User: What surface does this nanobody cover on UPF0342 protein RBAM_010030 from Bacillus velezensis?

Target: MAVHFYDAAYDLEKALRNSDEYSRLRGLYDQVNADESAKRMFDNFRNVQLQLQQKQMSGEEITQEEVEQAQKTVALVQQHELISQLMEAEQRMSMLIGELNKIIMKPLEELYGSQQ

Starting nanobody: EVQLVESGGGVVQPGGSLRLSCAASGFLLLVIPMYWYRQAAGIERELIAYIQLTGKDDYVDSVKGRFTISRDNSENTMYLQMNSLRAEDTGLYYCARDFYVIFAIQGFMGGFDHWGQGTLVTVSS

The predicted pose of the binder on its target:
């Protein structure tokens, strides 16, 4: 029933909030945002990522200047210990969300992916 | 258009080596987490290696010490060096990018959004 469906979704939300993966991500995010220099560096890197993603979606060409900017920004964040840990935690969270999405999508994959 | 093109697969004997390439176009792989998967016949794709934005790499236990992931940002290409190959390494090898990290600010969509066509690795005597 639709009510049971939303109850399960909120249980999943609670489980995610209480997970080790989320606790680590939140702690590192708070530490980066509490450090003015780290926050500025991380926000700049995120903006570079978003700008490139928006150009990809619009079909615009990525310029050599944008490539060089991305290279410099990546080098800075790679050398920053706190930002590096935050990015590792983000990637672990992304992998977790991907696995959950795979579970959620399984009935539709079975319905449409079975062609024999 | 976003494309991932795997190459470098082939037939090798046990104990041999191969170097797979994943050429990316339409985006910069240096700003997106990248993964290698493989799929043996009749089995779901399995993660085998990935490289983080930090440059750190990680591997599943069955390939640790034998496989090395790397990238060349100037060629927008990721590599998988496979040494000491075994029959169980036979399969179709895919690269994938992580869609989710970029959308963490814009909302969650989950999972990988682009895969290559795969490159076949056959390890046989």
């Amino acid at each position: 029933m639709a009510v049971h469906f939303y109850d399960a979704a909120y249980d999943l939300e609670k489980a995610l909030r209480n997970s080790d993966e989320y606790s680590r991500l939140r702690g590192l995010y708070d530490q980066v945002n509490a450090d003015e220099s780290a926050k500025r560096m991380f926000d700049n890197f995120r903006n570079v990522q978003l700008q490139l993603q928006q150009k990809q979606m619009s079909g615009e060409e990525i310029t050599q200047e944008e490539v060089e900017q991305a290279q410099k920004t990546v080098a800075l964040v790679q050398q920053h210990e706190l930002i590096s840990q935050l990015m590792e935690a983000e990637q672990r969270m992304s992998m977790l969300i991907g696995e959950l999405n795979k579970i959620i999508m399984k009935p539709l994959e079975e319905l449409y992916g079975s062609q024999q | 258009e976003v494309q991932l093109v795997e190459s470098g697969g082939g037939v090798v004997q046990p104990g041999g080596s191969l170097r797979l390439s994943c050429a990316a176009s339409g985006f910069l792989l240096l700003v997106i987490p990248m993964y290698w998967y493989r799929q043996a016949a009749g089995i779901e794709r399995e993660l085998i290696a990935y490289i983080q934005l930090t440059g750190k790499d990680d591997y599943v236990d069955s390939v640790k010490g034998r496989f090395t992931i790397s990238r060349d940002n100037s060629e927008n290409t990721m590599y998988l060096q496979m040494n000491s190959l075994r029959a169980e390494d036979t399969g179709l090898y895919y690269c994938a990018r992580d869609f989710y990290v970029i959308f963490a600010i814009q909302g969650f969509m989950g999972g990988f959004d682009h895969w290559g066509q795969g490159t076949l690795v056959t390890v046989s005597s």

Model: It covers a largely helical surface, with CDR1 near target L52, I62 and V67 to V74, and CDR2 along target S84 to M95. Numbering is sequential along each chain, not by an antibody scheme. All structures and binding outcomes here are computed, not measured.

User: What does I105E do?

Model: Binder I105, in CDR3, has no persistent target contact. Predicted binding is essentially unchanged, so the starting design remains the incumbent, the best so far. Glutamate finds no steady partner either, which probably explains the tolerance.

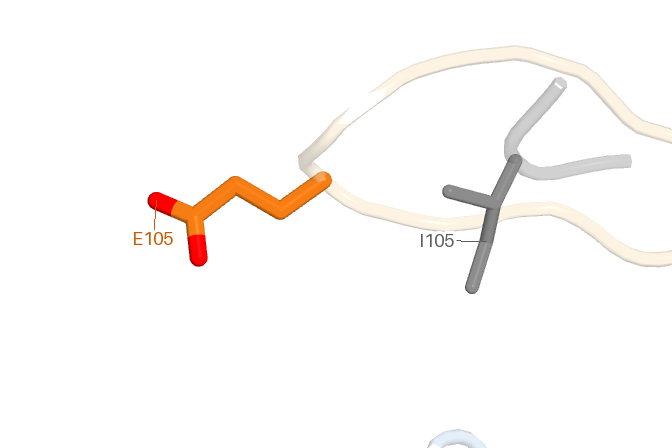
I105E, with the old binder overlaid on the new pose, shows the old side chain gray and the new orange; target residues, blue in close-ups, are too distant to draw. Only one of the repeated predictions is pictured each time, with dashes for its possible hydrogen bonds; the description keeps to bonds found in a majority of the models.

User: And Y50G?

Model: Binder Y50, in CDR2, rests against target Q91 and M95. The calculation disfavors this mutant, and it is dropped. The nanobody can no longer be placed reliably, plausibly because glycine cannot replace the ring's packing surface.

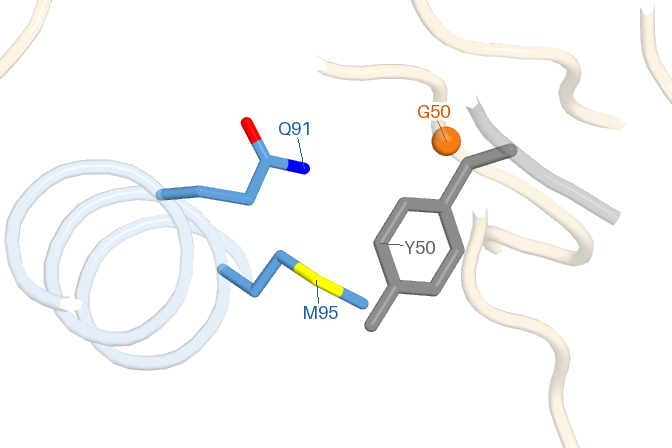
Y50G is shown with target Q91 and M95.

User: What about L30F/Q52D/Q106E?

Model: Binder L30 in CDR1 touches target A70, Q71 and V74; Q52 in CDR2 meets target E88 and Q91; Q106 in CDR3 meets target L50. Predicted binding is far weaker, and the incumbent stays. No dependable pose emerges. Aspartate might repel target E88, but no edit is isolated.

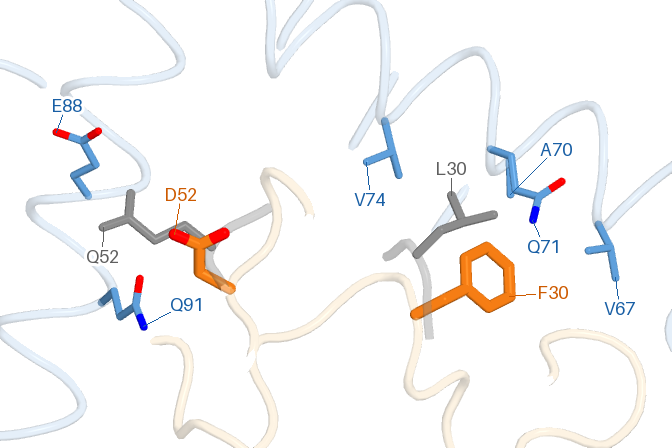
L30F and Q52D appear with target V67, A70, Q71, V74, E88 and Q91.

User: And L30F/Q52D/I102R?

Model: The same two edits now accompany one at CDR3 I102, which grazes target Q49. This is computed to be highly unfavorable and is discarded. Placement is again uncertain, casting suspicion on the shared pair without separating its members.

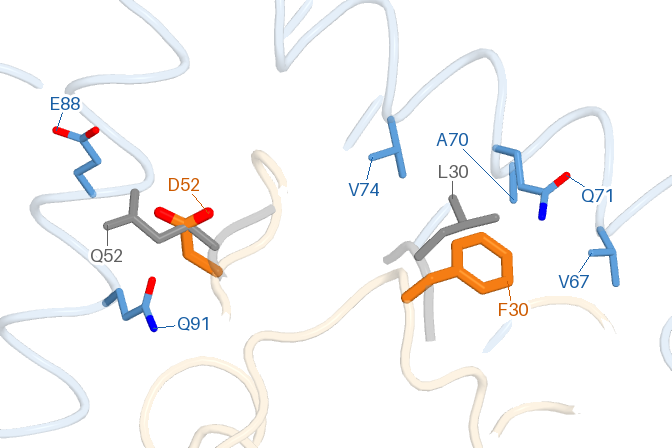
L30F and Q52D in this mutant are drawn with target V67, A70, Q71, V74, E88 and Q91.

User: How does F99S fare?

Model: Binder F99, in CDR3, only brushes target Q53. The modelled interface improves slightly, making this the incumbent. Serine holds no lasting contact, so the contacts do not explain the gain.

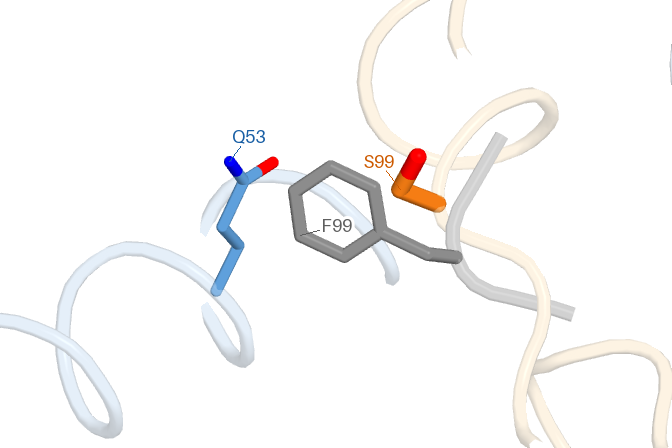
F99S is shown beside target Q53.

User: What happens with I51L/K56T/M109W?

Model: In CDR2, I51 skims target Q91 and K56 forms a salt bridge with target E88; CDR3 M109 skims target I97. The calculation is indifferent, so the incumbent stands. L51 remains marginal, W109 has no steady partner, and T56 scarcely reaches E88. Binder T54 gains a hydrogen bond to E88, perhaps offsetting the lost bridge.

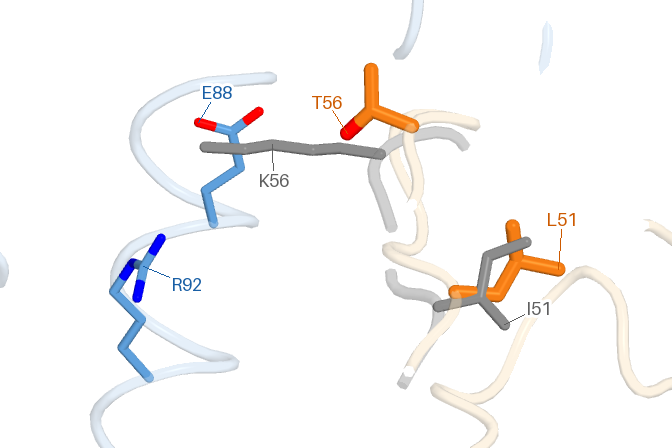
K56T and I51L appear with target E88 and R92.

User: And K56Y/Y100N?

Model: Binder K56 pairs with target E88, while CDR3 Y100 lies against target S94. The modelled interface deteriorates, and neither edit is kept. The pose shifts, with Y56 against E88 and N100 just reaching target Q53. Losing the ring at 100 or adding bulk at 56 could be responsible.

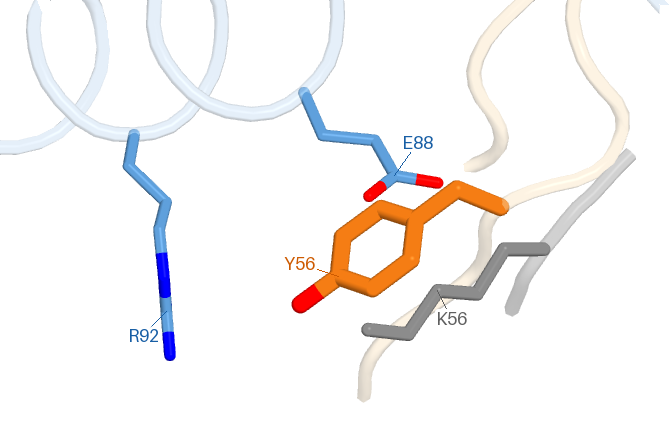
K56Y is drawn with target E88 and R92.

User: What does L30F/K56S/F103G do?

Model: Binder L30 sits on target A70, Q71 and V74, K56 bridges to target E88, and CDR3 F103 leans on target Q53. Predicted binding is stronger, and all three edits enter the incumbent. F30 covers the same patch, while S56 hardly touches E88. The G103 backbone and binder Y100 both hydrogen-bond to target E90, suggesting that flexible glycine lets CDR3 resettle, though credit cannot be assigned. F30 is acceptable here, making Q52D the likelier culprit earlier.

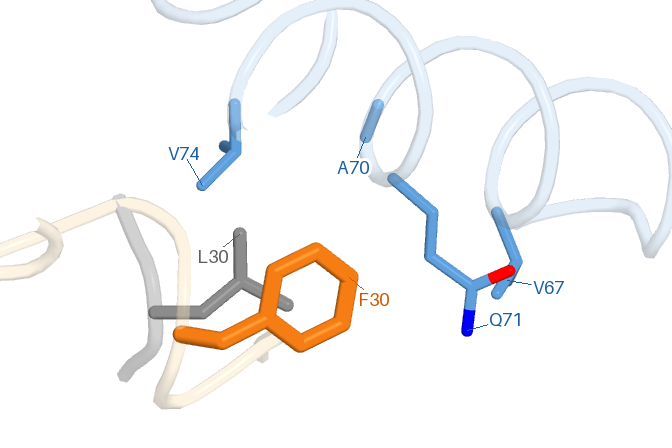
L30F is shown with target V67, A70, Q71 and V74.

User: How about I102L?

Model: Binder I102 now nestles among target F42, F45, R46, L86 and M87, its backbone hydrogen-bonded to target Q49. Expected affinity is about the same, and isoleucine stays. Leucine preserves the bond and most of the packing, so this hydrophobic patch seems to accept either shape.

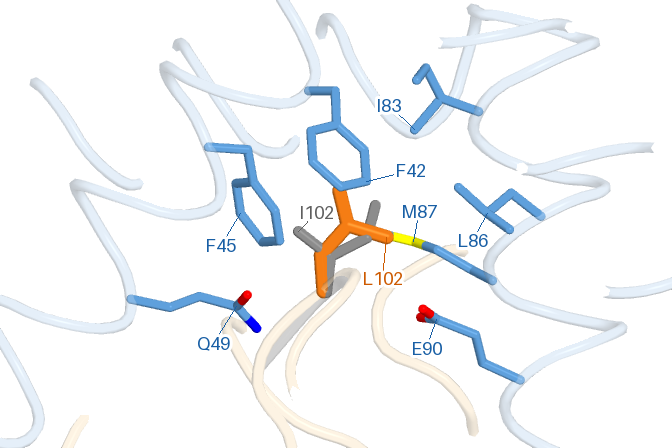
I102L appears with target F42, F45, Q49, I83, L86, M87 and E90.

User: And S99M/V101I/I102A?

Model: In CDR3, the S99 backbone bonds to target Q53, V101 contacts target R46, Q49 and L50, and I102 occupies the hydrophobic patch. The modelled interface comes out level, leaving the incumbent in place. M99 lacks a steady contact, and I101 keeps valine's partners. A102 gives up target L86 and M87 but adds a backbone hydrogen bond to R46, possibly an even trade.

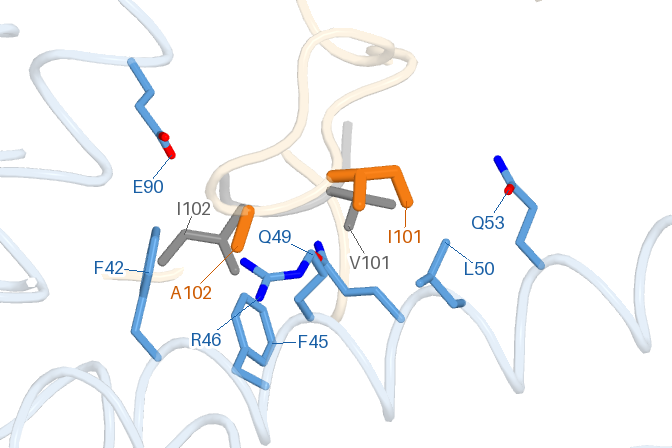
I102A and V101I are drawn with target F42, F45, R46, Q49 and L50.

User: What about Y100H/V101I?

Model: Binder Y100 lies against target E90 and hydrogen-bonds to it; V101 meets target R46, Q49 and L50. The pair is expected to reduce affinity sharply and is not adopted. I101 retains those neighbors, but H100 leaves E90 and merely grazes target S94, while binder Y35 loses its bond to target Q91. Since V101I is tolerated in the previous mutant, histidine is the likelier cause.

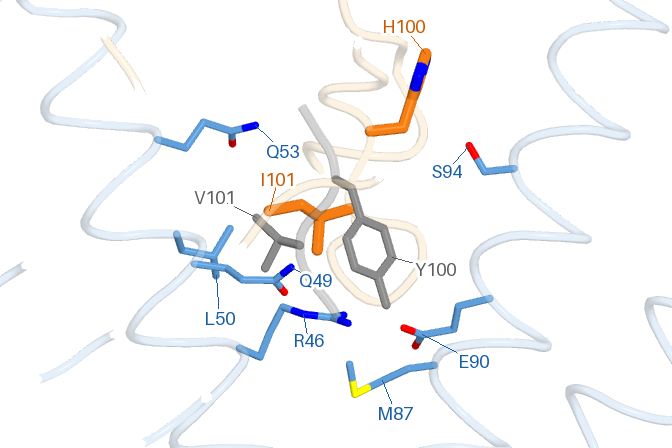
V101I and Y100H appear with target R46, Q49, L50, M87, E90 and S94.

User: And L53V/V101I/I102A?

Model: CDR2 L53 contacts target F45 and M87, with a backbone bond to Q78; binder V101 and I102 lie around target R46 and F45. This mutant is favored by the calculation and becomes the incumbent. V53 keeps leucine's contacts and adds target V74. I101 holds its partners, A102 touches target F42 and F45 with backbone bonds to R46 and Q49, and binder Y100 gains target M87 and Q49. Smaller side chains may let both loops seat more closely, although L53V is never tested alone.

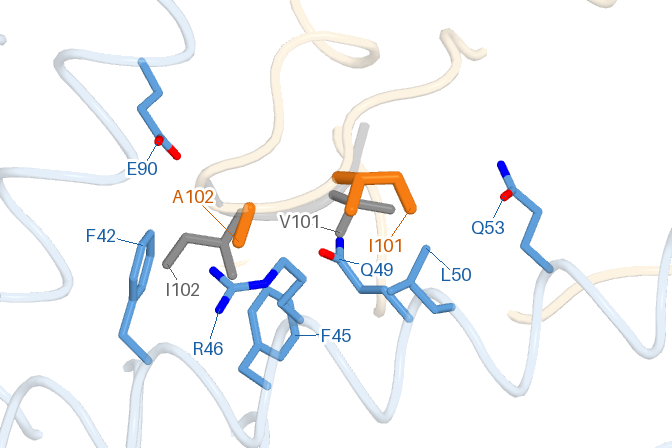
I102A and V101I are shown among target F42, F45, R46, Q49, L50, Q53 and E90.

User: What does I32Y/G107S do?

Model: CDR1 I32 lightly touches target Q49, and CDR3 G107 bonds through its backbone to target S94. Predicted binding is slightly stronger, so both edits carry forward. Y32 brushes target Q49, Q53 and Q56, and S107 keeps the backbone bond. These small differences offer no clear explanation.

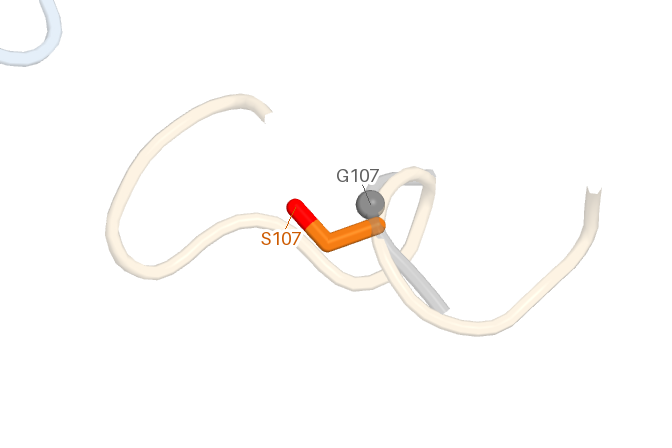
G107S is shown with no target residue near enough to draw.

User: How does S99M/Y100H/F112D fare?

Model: CDR3 S99 and F112 have no stable target contacts. Binder Y100 touches target M87 and E90, hydrogen-bonding to E90 and, through its backbone, to Q49. The combination is computed to be roughly neutral, and the incumbent remains. H100 keeps both bonds but loses M87, D112 stays unengaged, and M99 settles against target Q53, which may compensate.

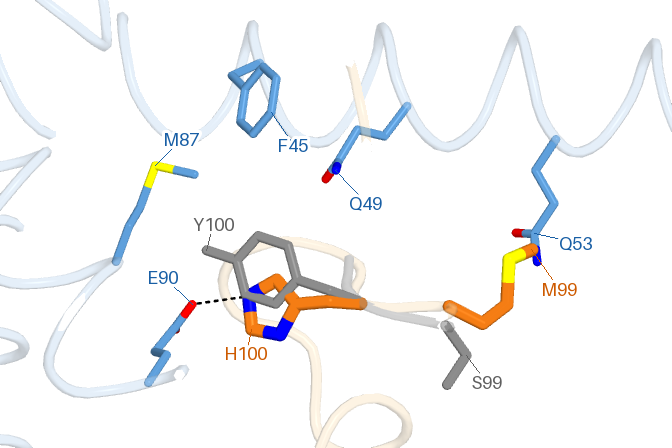
Y100H and S99M appear with target F45, Q49, Q53, M87 and E90.

User: And Y100H alone?

Model: Binder Y100 starts with those same contacts to target Q49, M87 and E90. Predicted binding is weaker, so tyrosine stays. H100 still bonds to E90 but loses the M87 packing and the Q49 backbone bond. The larger ring apparently supplies more than a polar partner, and S99M/F112D together seem to mask the cost of replacing it.

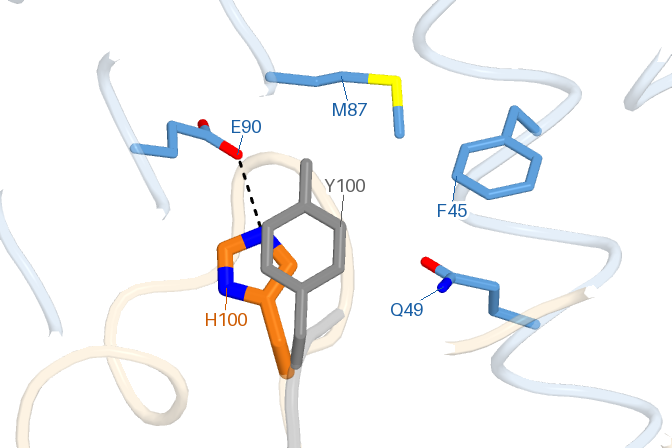
Y100H is drawn with target F45, Q49, M87 and E90.

User: Where does that leave the design?

Model: The overall best carries L30F/I32Y/L53V/K56S/F99S/V101I/I102A/F103G/G107S. Its predicted binding is far stronger than the starting design's, and its interface is modelled with confidence.

Final nanobody: EVQLVESGGGVVQPGGSLRLSCAASGFLLFVYPMYWYRQAAGIERELIAYIQVTGSDDYVDSVKGRFTISRDNSENTMYLQMNSLRAEDTGLYYCARDSYIAGAIQSFMGGFDHWGQGTLVTVSS

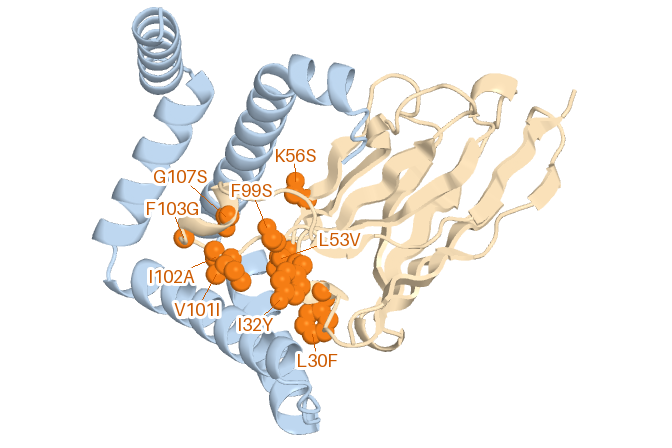
The final complex shows the target in pale blue and the binder in pale orange, with side chains that differ from the start as orange spheres.

User: What does this target want from a binder?

Model: The predictions favor hydrophobic packing secured by hydrogen bonds. In CDR3, that means tyrosine at 100, spanning target M87 and E90, valine or isoleucine at 101 beside target L50, and an aliphatic residue at 102 against target F42 and F45, where even alanine can serve. Backbone bonds reach target R46, Q49, E90 and S94, including one from glycine at 103.

In CDR1, hydrophobic L28 and F30 cover target L52, I62, V67, A70 and V74, while Y35 bonds to target Q91. In CDR2, the calculation favors keeping the Y50 ring on target Q91 and M95, with neutral glutamine at 52 and an aliphatic residue at 53. A small polar residue suffices at 56, without the salt bridge. Many of these preferences rest on combined edits or on contacts alone.

The predictions argue against stripping the side chain from binder Y50, against shrinking Y100 and, less certainly, against an acidic residue at 52 near target E88.